Designing a nanobody against a YCII-related protein

The target is a YCII-related domain-containing protein from Gryllotalpicola.

Target sequence: MSERDERRPFLFLWTSDAGGEPEQPGDPGIHEWLAEGDATGAWQLGDPVAGATEARSVVRRGAEVVVTDGPFPEFKEWFYGFDVVLARNIDEAVDYASKHPLARHGRAYVLPTVALEG

Starting nanobody, numbered sequentially along the chain: QVQLVESGGGLVQAGGSLRLSCAASGRGVKLLPMGWFRQAPGKERESVAAISLIFGSTHYADSVKGRFTISRDNSKNTVYLQMNSLKPEDTAVYYCAASDKLSLTIEEYFVYWGQGTQVTVSS

Predicted structure:
């Protein structure tokens, strides 16, 4: 199989970061980032998410379901959004993530997916 | 190829109201900060208002705060500018614009522009 055919999904989680830096004039833009992902077939889907005050935490404890409104102080960072990206390996995925404006302003967590036996 | 189409301009008496619309289309357009700029004859173009879906935030020029409201309908990829208590000095061509960056306040980052719609406020 070709190396392109061996690509697997990575989840990008974009967050705020206290050490985030202002945009630089020469940084790639969001539309340029998506155009690269489209041209290579790497970008699959993604969206921004709502802020922490609109979020809910859900747990089951004993016989009860406990639902808690955000914000959640245990998170130092909060989510801006997500993308699902095909890449051959984590280094390729990281390279692509590094070009997004949120990589400077905030932070990307690049998570390999795990194939489940079915 | 982001495209922006303004509508809703026209002639209105001072003290009146007008609502501008900007229909946005193109790949990824919902991720882009969007805003309204205006240019009166003989003046430099100036920012009026901007909105970010990613940050859930807005920005307004001091001259329009309390009178203008920017909003966004994500289901239609449409941004609105509700203009109330209009004054003759609000007369200008109003442009919808979208940024390829994150800032709402750096005009140079707004790289996609509509053709503009005329707003005229008579005294």
């Amino acid at each position: 199989m070709s190396e392109r055919d061996e690509r697997r999904p990575f989840l990008f989680l974009w967050t705020s970061d206290a050490g985030g830096e202002p945009e630089q004039p020469g940084d790639p833009g969001i539309h340029e980032w998506l155009a690269e992902g489209d041209a290579t077939g790497a970008w699959q889907l993604g969206d921004p998410v709502a802020g922490a005050t609109e979020a809910r935490s859900v747990v089951r404890r004993g016989a009860e379901v406990v639902v808690t409104d955000g914000p959640f102080p245990e998170f130092k960072e909060w989510f801006y959004g997500f993308d699902v990206v095909l890449a051959r390996n984590i280094d390729e995925a990281v390279d692509y993530a590094s070009k997004h404006p949120l990589a400077r302003h905030g932070r990307a967590y690049v998570l390999p997916t795990v194939a489940l036996e079915g | 190829q982001v495209q922006l189409v303004e509508s809703g301009g026209g002639l209105v008496q001072a003290g009146g109201s007008l609502r501008l619309s900007c229909a946005a289309s193109g790949r990824g357009v919902k991720l882009l900060p969007m805003g309204w700029f205006r240019q009166a004859p003989g003046k430099e173009r100036e920012s009026v208002a901007a909105i970010s879906l990613i940050f859930g935030s807005t920005h307004y020029a001091d001259s329009v705060k309390g009178r203008f409201t920017i909003s966004r309908d994500n289901s239609k990829n449409t941004v609105y500018l509700q203009m109330n208590s209009l004054k003759p000095e609000d007369t200008a061509v109003y442009y919808c614009a979208a940024s390829d960056k994150l800032s709402l306040t750096i005009e140079e980052y707004f790289v996609y522009w509509g053709q503009g719609t005329q707003v005229t406020v008579s005294s």

All the structures and binding effects that follow are computed, and none has been measured.

1. We begin with Tyr109Gln, in the nanobody's CDR3 loop, and it is predicted to bind worse than the starting design. Tyr109 rests against the target's Glu23, so glutamine may give up a useful flat surface, though this variant cannot be placed reliably on the target. The starting design remains the parent, meaning the best so far, on which each new design is built and against which it is judged.

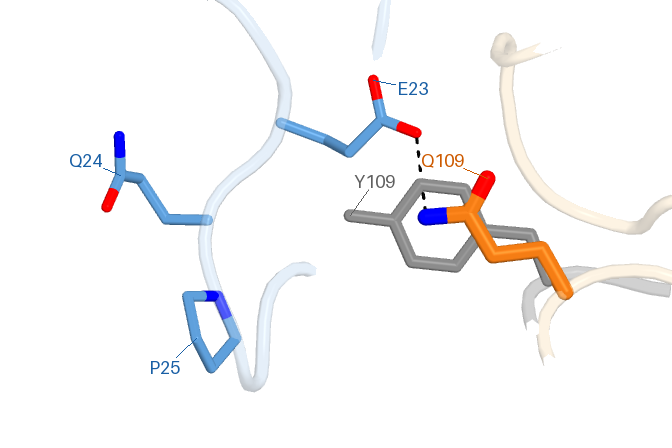
Tyr109Gln near the target's Glu23, Gln24 and Pro25, with the old side chain gray, the new one orange and target residues blue. The close-ups each come from a single predicted structure, whose polar contacts are dashed; some don't hold up in repeat predictions, and the text doesn't count them.

2. With Tyr109His, predicted affinity also decreases. Histidine keeps a ring, but a smaller and more polar one, which perhaps cannot replace tyrosine against the target's Glu23. Again there is no dependable structure to check that idea against.

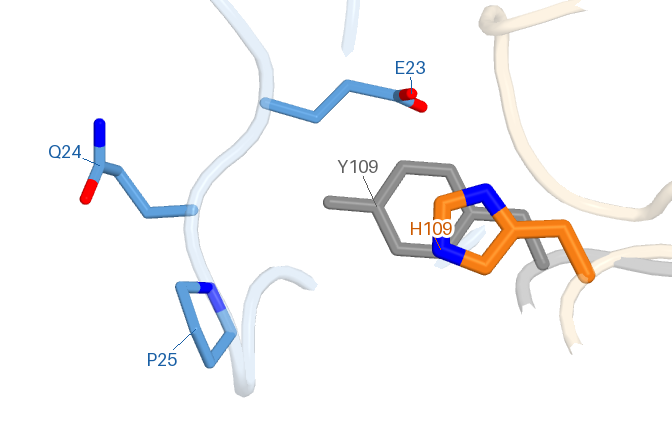
Tyr109His beside the target's Glu23, Gln24 and Pro25.

3. Lys101Ser and Ser103Tyr, both in CDR3, together bring a large predicted loss. In the parent, Lys101 lies against the target's Glu23 and hydrogen-bonds to the backbone of Asp27, while the backbone of Ser103 bonds to Glu23. Shortening one side chain and enlarging the other could upset this network, but the new binding geometry is uncertain and we cannot separate the edits.

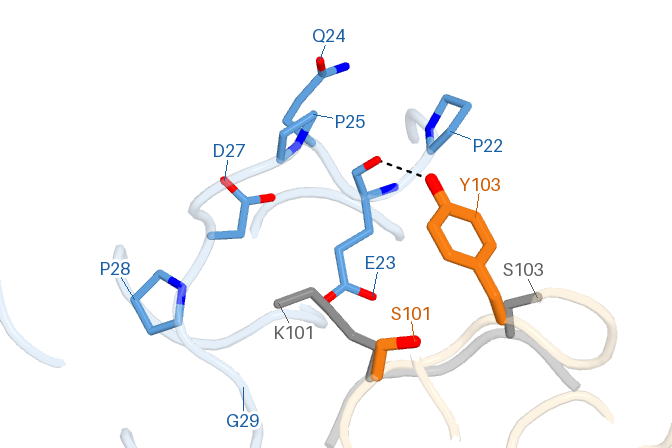
Lys101Ser and Ser103Tyr with target residues including Glu23, Pro25 and Asp27.

4. Next we pair Leu31Trp in CDR1 with Tyr109Phe, and the design is predicted to bind better. Leu31 touches the target's Ile30 and Pro48, whereas tryptophan spreads across Trp14, Asp47, Pro48, Gly81 and Leu102, mostly on the target's strands. Phe109 keeps the Glu23 contact without a hydroxyl. Elsewhere, the binder's Lys30 gains Pro48 and its Phe55 loses the target's Leu102. The broad indole ring plausibly explains the gain, although neither edit is tested alone. Both are carried forward.

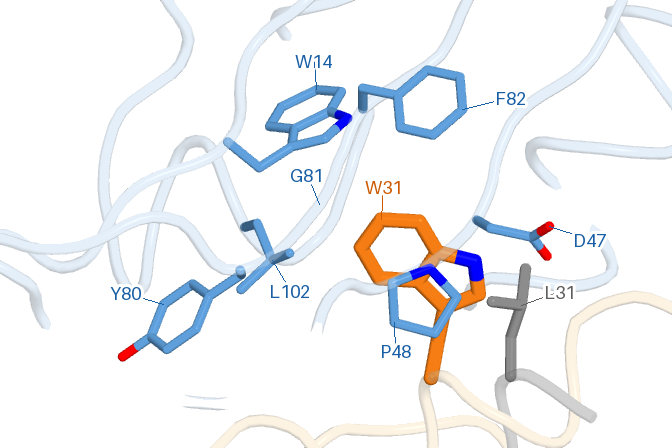
Leu31Trp among the target's Trp14, Asp47, Pro48, Gly81 and Leu102.

5. Lys30Arg in CDR1, with Ile54Tyr in CDR2, is computed to be unfavorable. Arginine, like lysine, forms a salt bridge with the target's Asp47 and leans on Pro48. Tyr54 retains isoleucine's contacts with the target's Tyr80 and Leu102 and adds Ile30. The contacts alone do not explain the loss, and the parent stays.

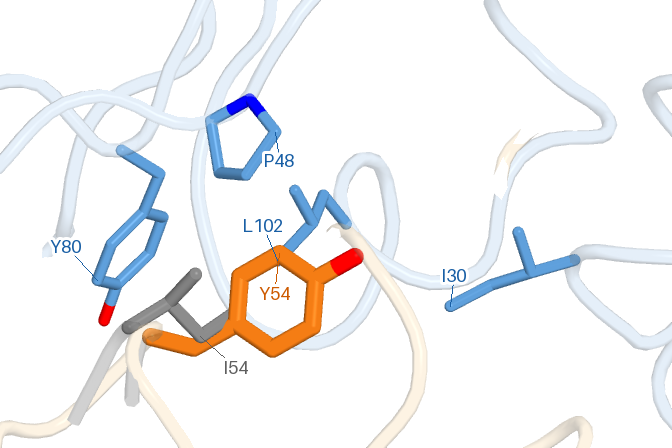
Ile54Tyr with the target's Ile30, Pro48, Tyr80 and Leu102.

6. Arg27Leu, in CDR1, increases predicted affinity. Arginine makes a salt bridge with the target's Asp38 and touches Trp43. Leucine gives up the charge but nestles against Leu34, Asp38 and Trp43, and its backbone hydrogen-bonds to the target's His31. CDR3 also gains contacts, through Asp100 and Lys101. A salt bridge must compete with water, so covering the nonpolar side of this target helix may be worth more. This becomes the parent.

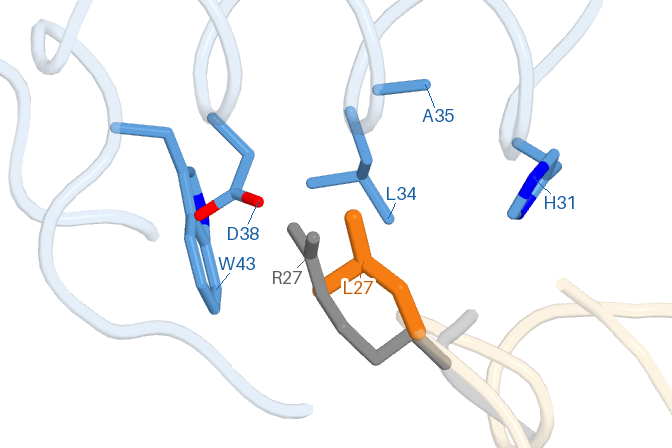
Arg27Leu beside the target's His31, Leu34, Asp38 and Trp43.

7. Lys30Arg on its own leaves predicted affinity about the same. Either side chain pairs with the target's Asp47 and lies against Pro48, suggesting that a long, positively charged residue is enough here. The parent keeps its lysine.

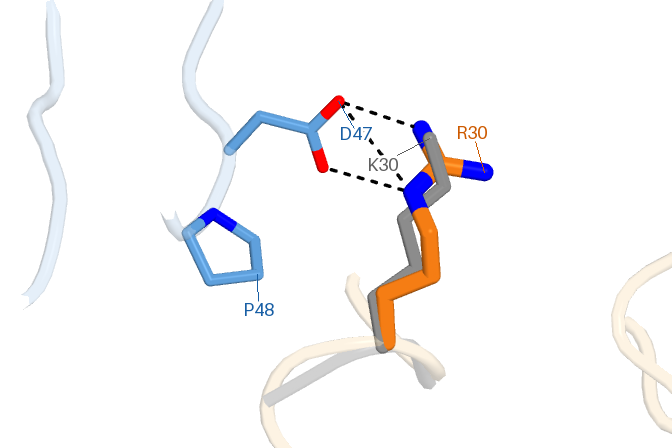
Lys30Arg next to the target's Asp47 and Pro48.

8. Leu102Trp, in CDR3, is predicted to be severely damaging. The binder's leucine sits among the target's Pro101, Leu102 and His105, with its backbone bonded to Glu23. The variant yields no trustworthy complex, but a reasonable inference is that tryptophan is too bulky for this spot on the helix.

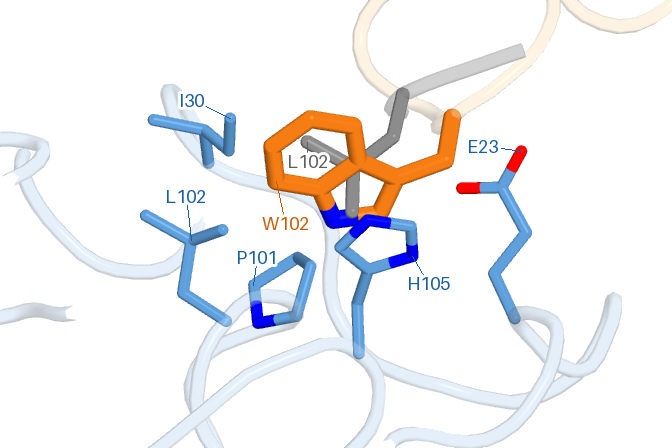
Leu102Trp laid onto the parent's pose, near the target's Glu23, Pro101, Leu102 and His105.

9. Asp100Gly, also in CDR3, gives a predicted loss. Aspartate hydrogen-bonds to the backbone of the target's Ile30, His31 and Glu32, at the start of a helix, where exposed amide groups welcome a negative charge. Glycine only grazes Gly29 and Ile30, and several contacts shift elsewhere. Removing this helix cap is the likely cost.

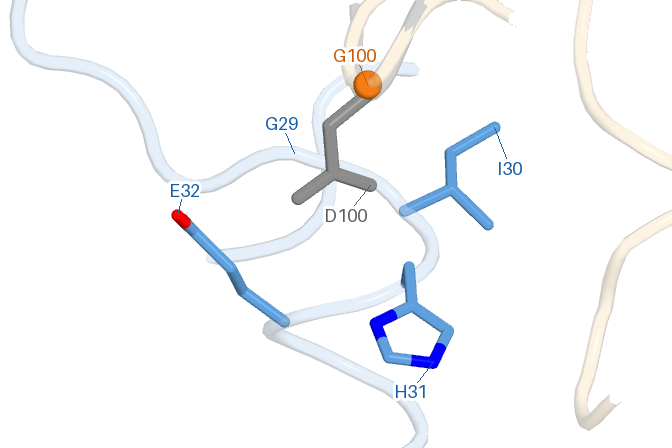
Asp100Gly with the target's Gly29, Ile30, His31 and Glu32.

10. Asp100Asn is likewise predicted to bind worse. Asparagine keeps the main-chain bond with the target's Ile30 and a bond to the backbone of His31, and it replaces a like-charge encounter with Glu32 by a hydrogen bond. However, its side chain no longer bonds to the backbone of Ile30 or Glu32. The fuller, charged cap apparently outweighs the nearby repulsion.

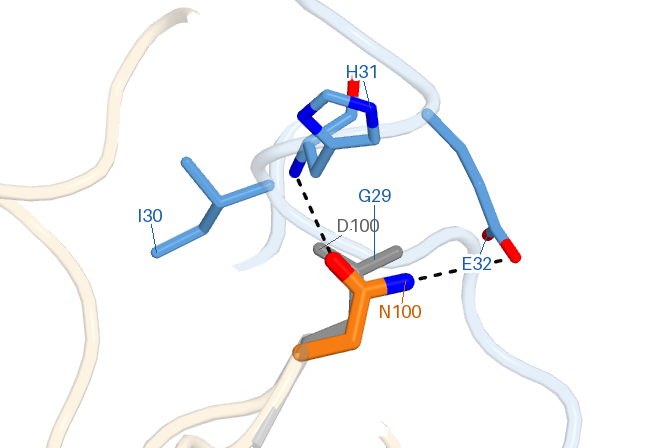
Asp100Asn alongside target residues Gly29 through Glu32.

11. With Asp100Leu, predicted affinity decreases sharply. Leucine branches much as aspartate does, but its side chain cannot accept hydrogen bonds from the target's helix. No convincing bound arrangement emerges, which would fit a greasy group facing backbone amides that need polar partners.

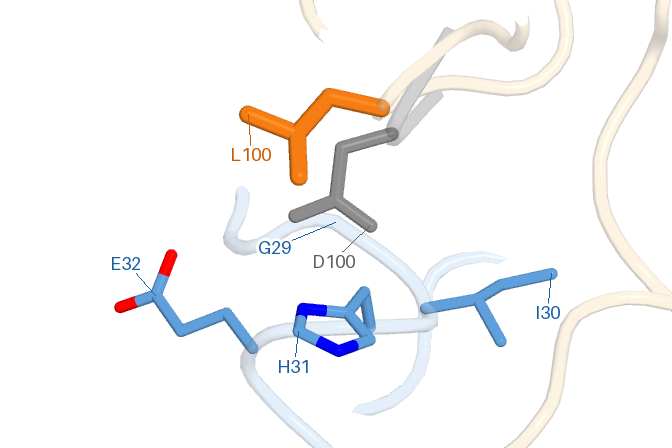
Asp100Leu near the target's Gly29, Ile30, His31 and Glu32.

12. Lys30Arg and Ile54Tyr return on the current parent, and the pair is computed to be unfavorable. Arg30 preserves lysine's contacts. Tyr54 keeps the target's Leu102 but trades Pro48 for Tyr80, while the binder's Leu27 loses its backbone bond to His31. Since Lys30Arg alone is neutral on this parent, tyrosine is the probable cause, perhaps because its bulk shifts the neighboring loops.

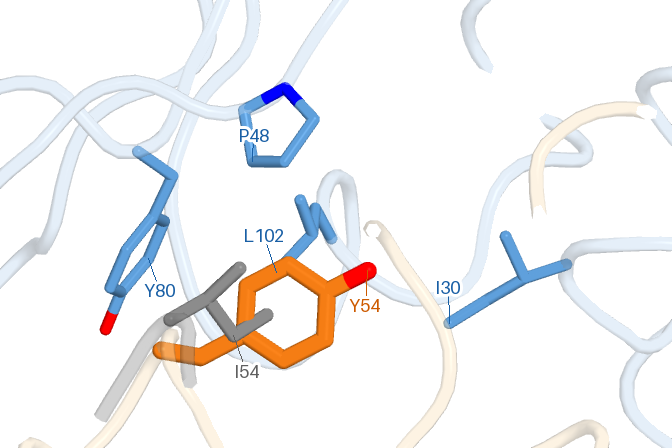
Ile54Tyr among the target's Ile30, Pro48, Tyr80 and Leu102.

13. Combining Leu102Lys with Phe109Tyr produces a large predicted loss. Lysine puts a charge where leucine meets the target's Pro101, Leu102 and His105, and tyrosine restores a hydroxyl to the ring lying against Glu23 and Pro25. Lysine is the stronger suspect, since the starting design accommodates Tyr109, but the edits are not separated and the variant's placement is unresolved.

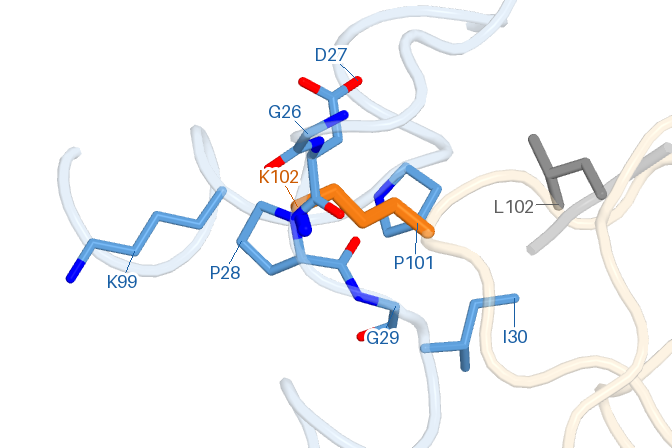
Leu102Lys superimposed on the parent's pose, with the target's Gly26 through Ile30, Lys99 and Pro101.

14. Asp100Tyr with Lys101Asn is predicted to be damaging. Tyr100 touches the target's Pro28, Gly29 and Glu32 and bonds to the backbone of Gly29, but the helix cap is gone. Asn101 contacts the target's Glu23 and Pro101 while lacking lysine's bond to Asp27. The new contacts seem not to repay the lost ones, though either edit could be responsible.

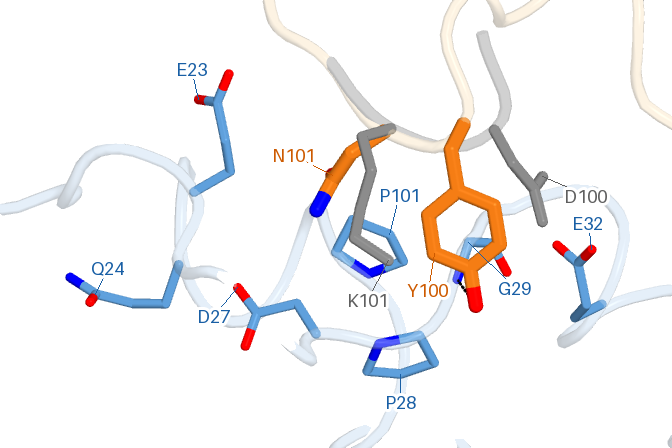
Asp100Tyr and Lys101Asn with the target's Glu23, Asp27, Pro28, Gly29, Glu32 and Pro101.

15. Lys30Arg now comes with Leu53Asn in CDR2, and the combination is predicted to be advantageous. Arg30 holds the target's Asp47 and Pro48 as lysine does. Leu53 has no consistent partner, whereas Asn53 settles against Pro48. Nearby, the binder's Trp31 gains the target's Gly46 and loses Tyr80 and Leu102, while Ile54 picks up Tyr80 and Leu32 picks up His31. Design 7 points to asparagine as the source of the gain, possibly because a small polar residue lets the loops seat differently. Both edits enter the parent.

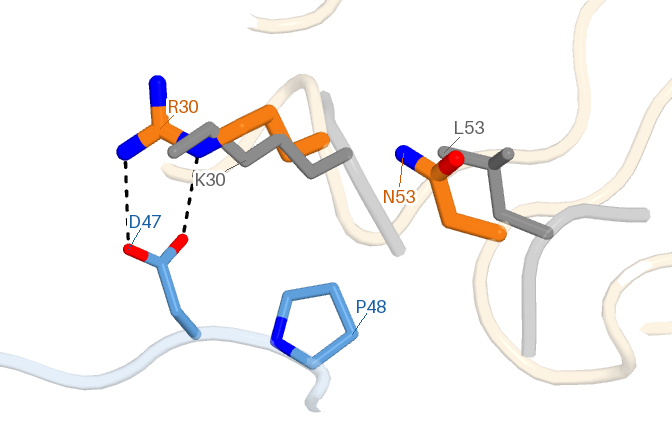
Lys30Arg and Leu53Asn beside the target's Asp47 and Pro48.

16. Trp31Phe is predicted to bind far worse. Phenylalanine still touches the target's Ile30, Gly46, Asp47 and Pro48, and adds Leu34, but no longer reaches Gly81. The binder's Leu27 also loses Leu34, and its Arg30 loses Pro48. An aromatic ring alone seems insufficient: the larger indole probably fills the space over the target's glycines more completely.

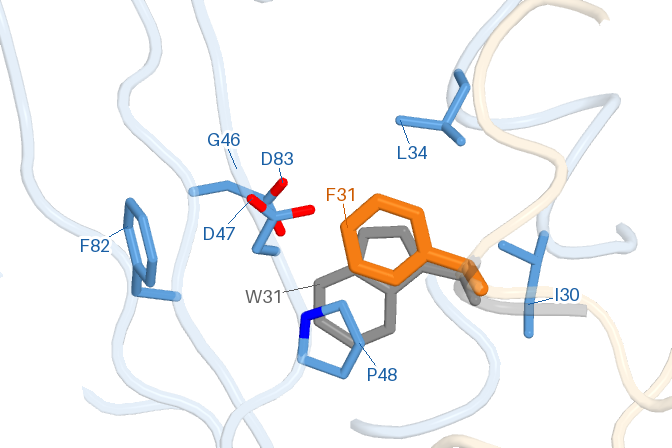
Trp31Phe amid the target's Ile30, Leu34, Gly46, Asp47 and Pro48.

17. Leu27Phe together with Phe109Ser is computed to be strongly unfavorable. The first edit enlarges the side chain facing the target's Leu34, Asp38 and Trp43, and the second removes the ring from Glu23 and Pro25. Crowding, lost packing or both could be at work, and without a reliable complex we cannot say which.

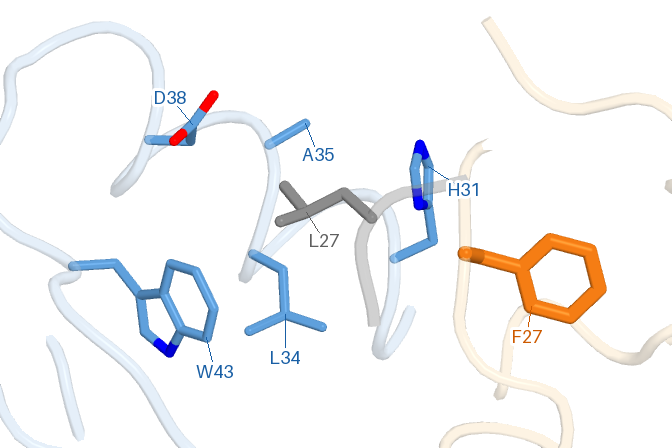
Leu27Phe overlaid on the parent's pose, near the target's Leu34, Asp38 and Trp43.

18. For Leu27Tyr with Leu32Ile, both in CDR1, predicted affinity decreases steeply. Tyr27 hydrogen-bonds to the target's Asp38 but forfeits leucine's contacts with Leu34 and Trp43. Ile32 keeps the target's Ile30 and loses His31. A new hydrogen bond appears to be poor compensation for the lost packing, although each edit's share is unknown.

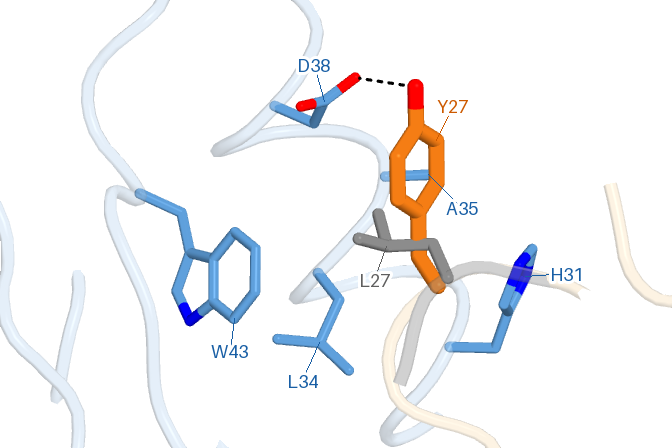
Leu27Tyr with the target's His31, Leu34, Asp38 and Trp43.

The best overall is design 15, which is predicted to bind far better than the starting nanobody and has a confidently modelled interface. It carries Arg27Leu, Lys30Arg, Leu31Trp, Leu53Asn and Tyr109Phe.

Final sequence: QVQLVESGGGLVQAGGSLRLSCAASGLGVRWLPMGWFRQAPGKERESVAAISNIFGSTHYADSVKGRFTISRDNSKNTVYLQMNSLKPEDTAVYYCAASDKLSLTIEEFFVYWGQGTQVTVSS

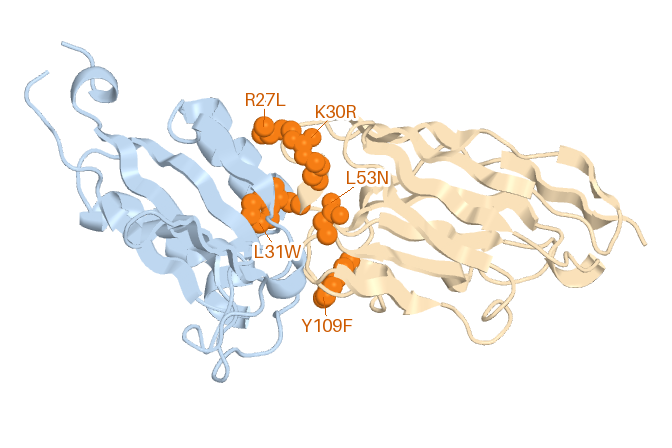
The final complex, with the target pale blue, the binder pale orange and side chains that differ from the start as orange spheres.

So what does this target want from a binder? In CDR1, the predictions favor tryptophan at 31, spread over the target's strands around Pro48 and Gly81, and leucine at 27, against Leu34 and Trp43. Position 30 takes either lysine or arginine to pair with the target's Asp47. In CDR2, they lean toward asparagine at 53 beside the target's Pro48, and isoleucine at 54 against Tyr80.

In CDR3, they favor aspartate at 100 to cap the target helix beginning at Ile30, and leucine at 102 against the target's Pro101, Leu102 and His105. The target loop from Glu23 to Asp27 is best served, among the designs tried, by Lys101, Ser103 and a phenylalanine or tyrosine ring at 109.

The predictions argue against replacing the binder's Asp100, shrinking its Trp31, enlarging its Leu102 or putting a smaller polar residue at 109. Less directly, because the evidence comes from paired edits, they also discourage aromatic rings at 27 and 54 and a positive charge at 102.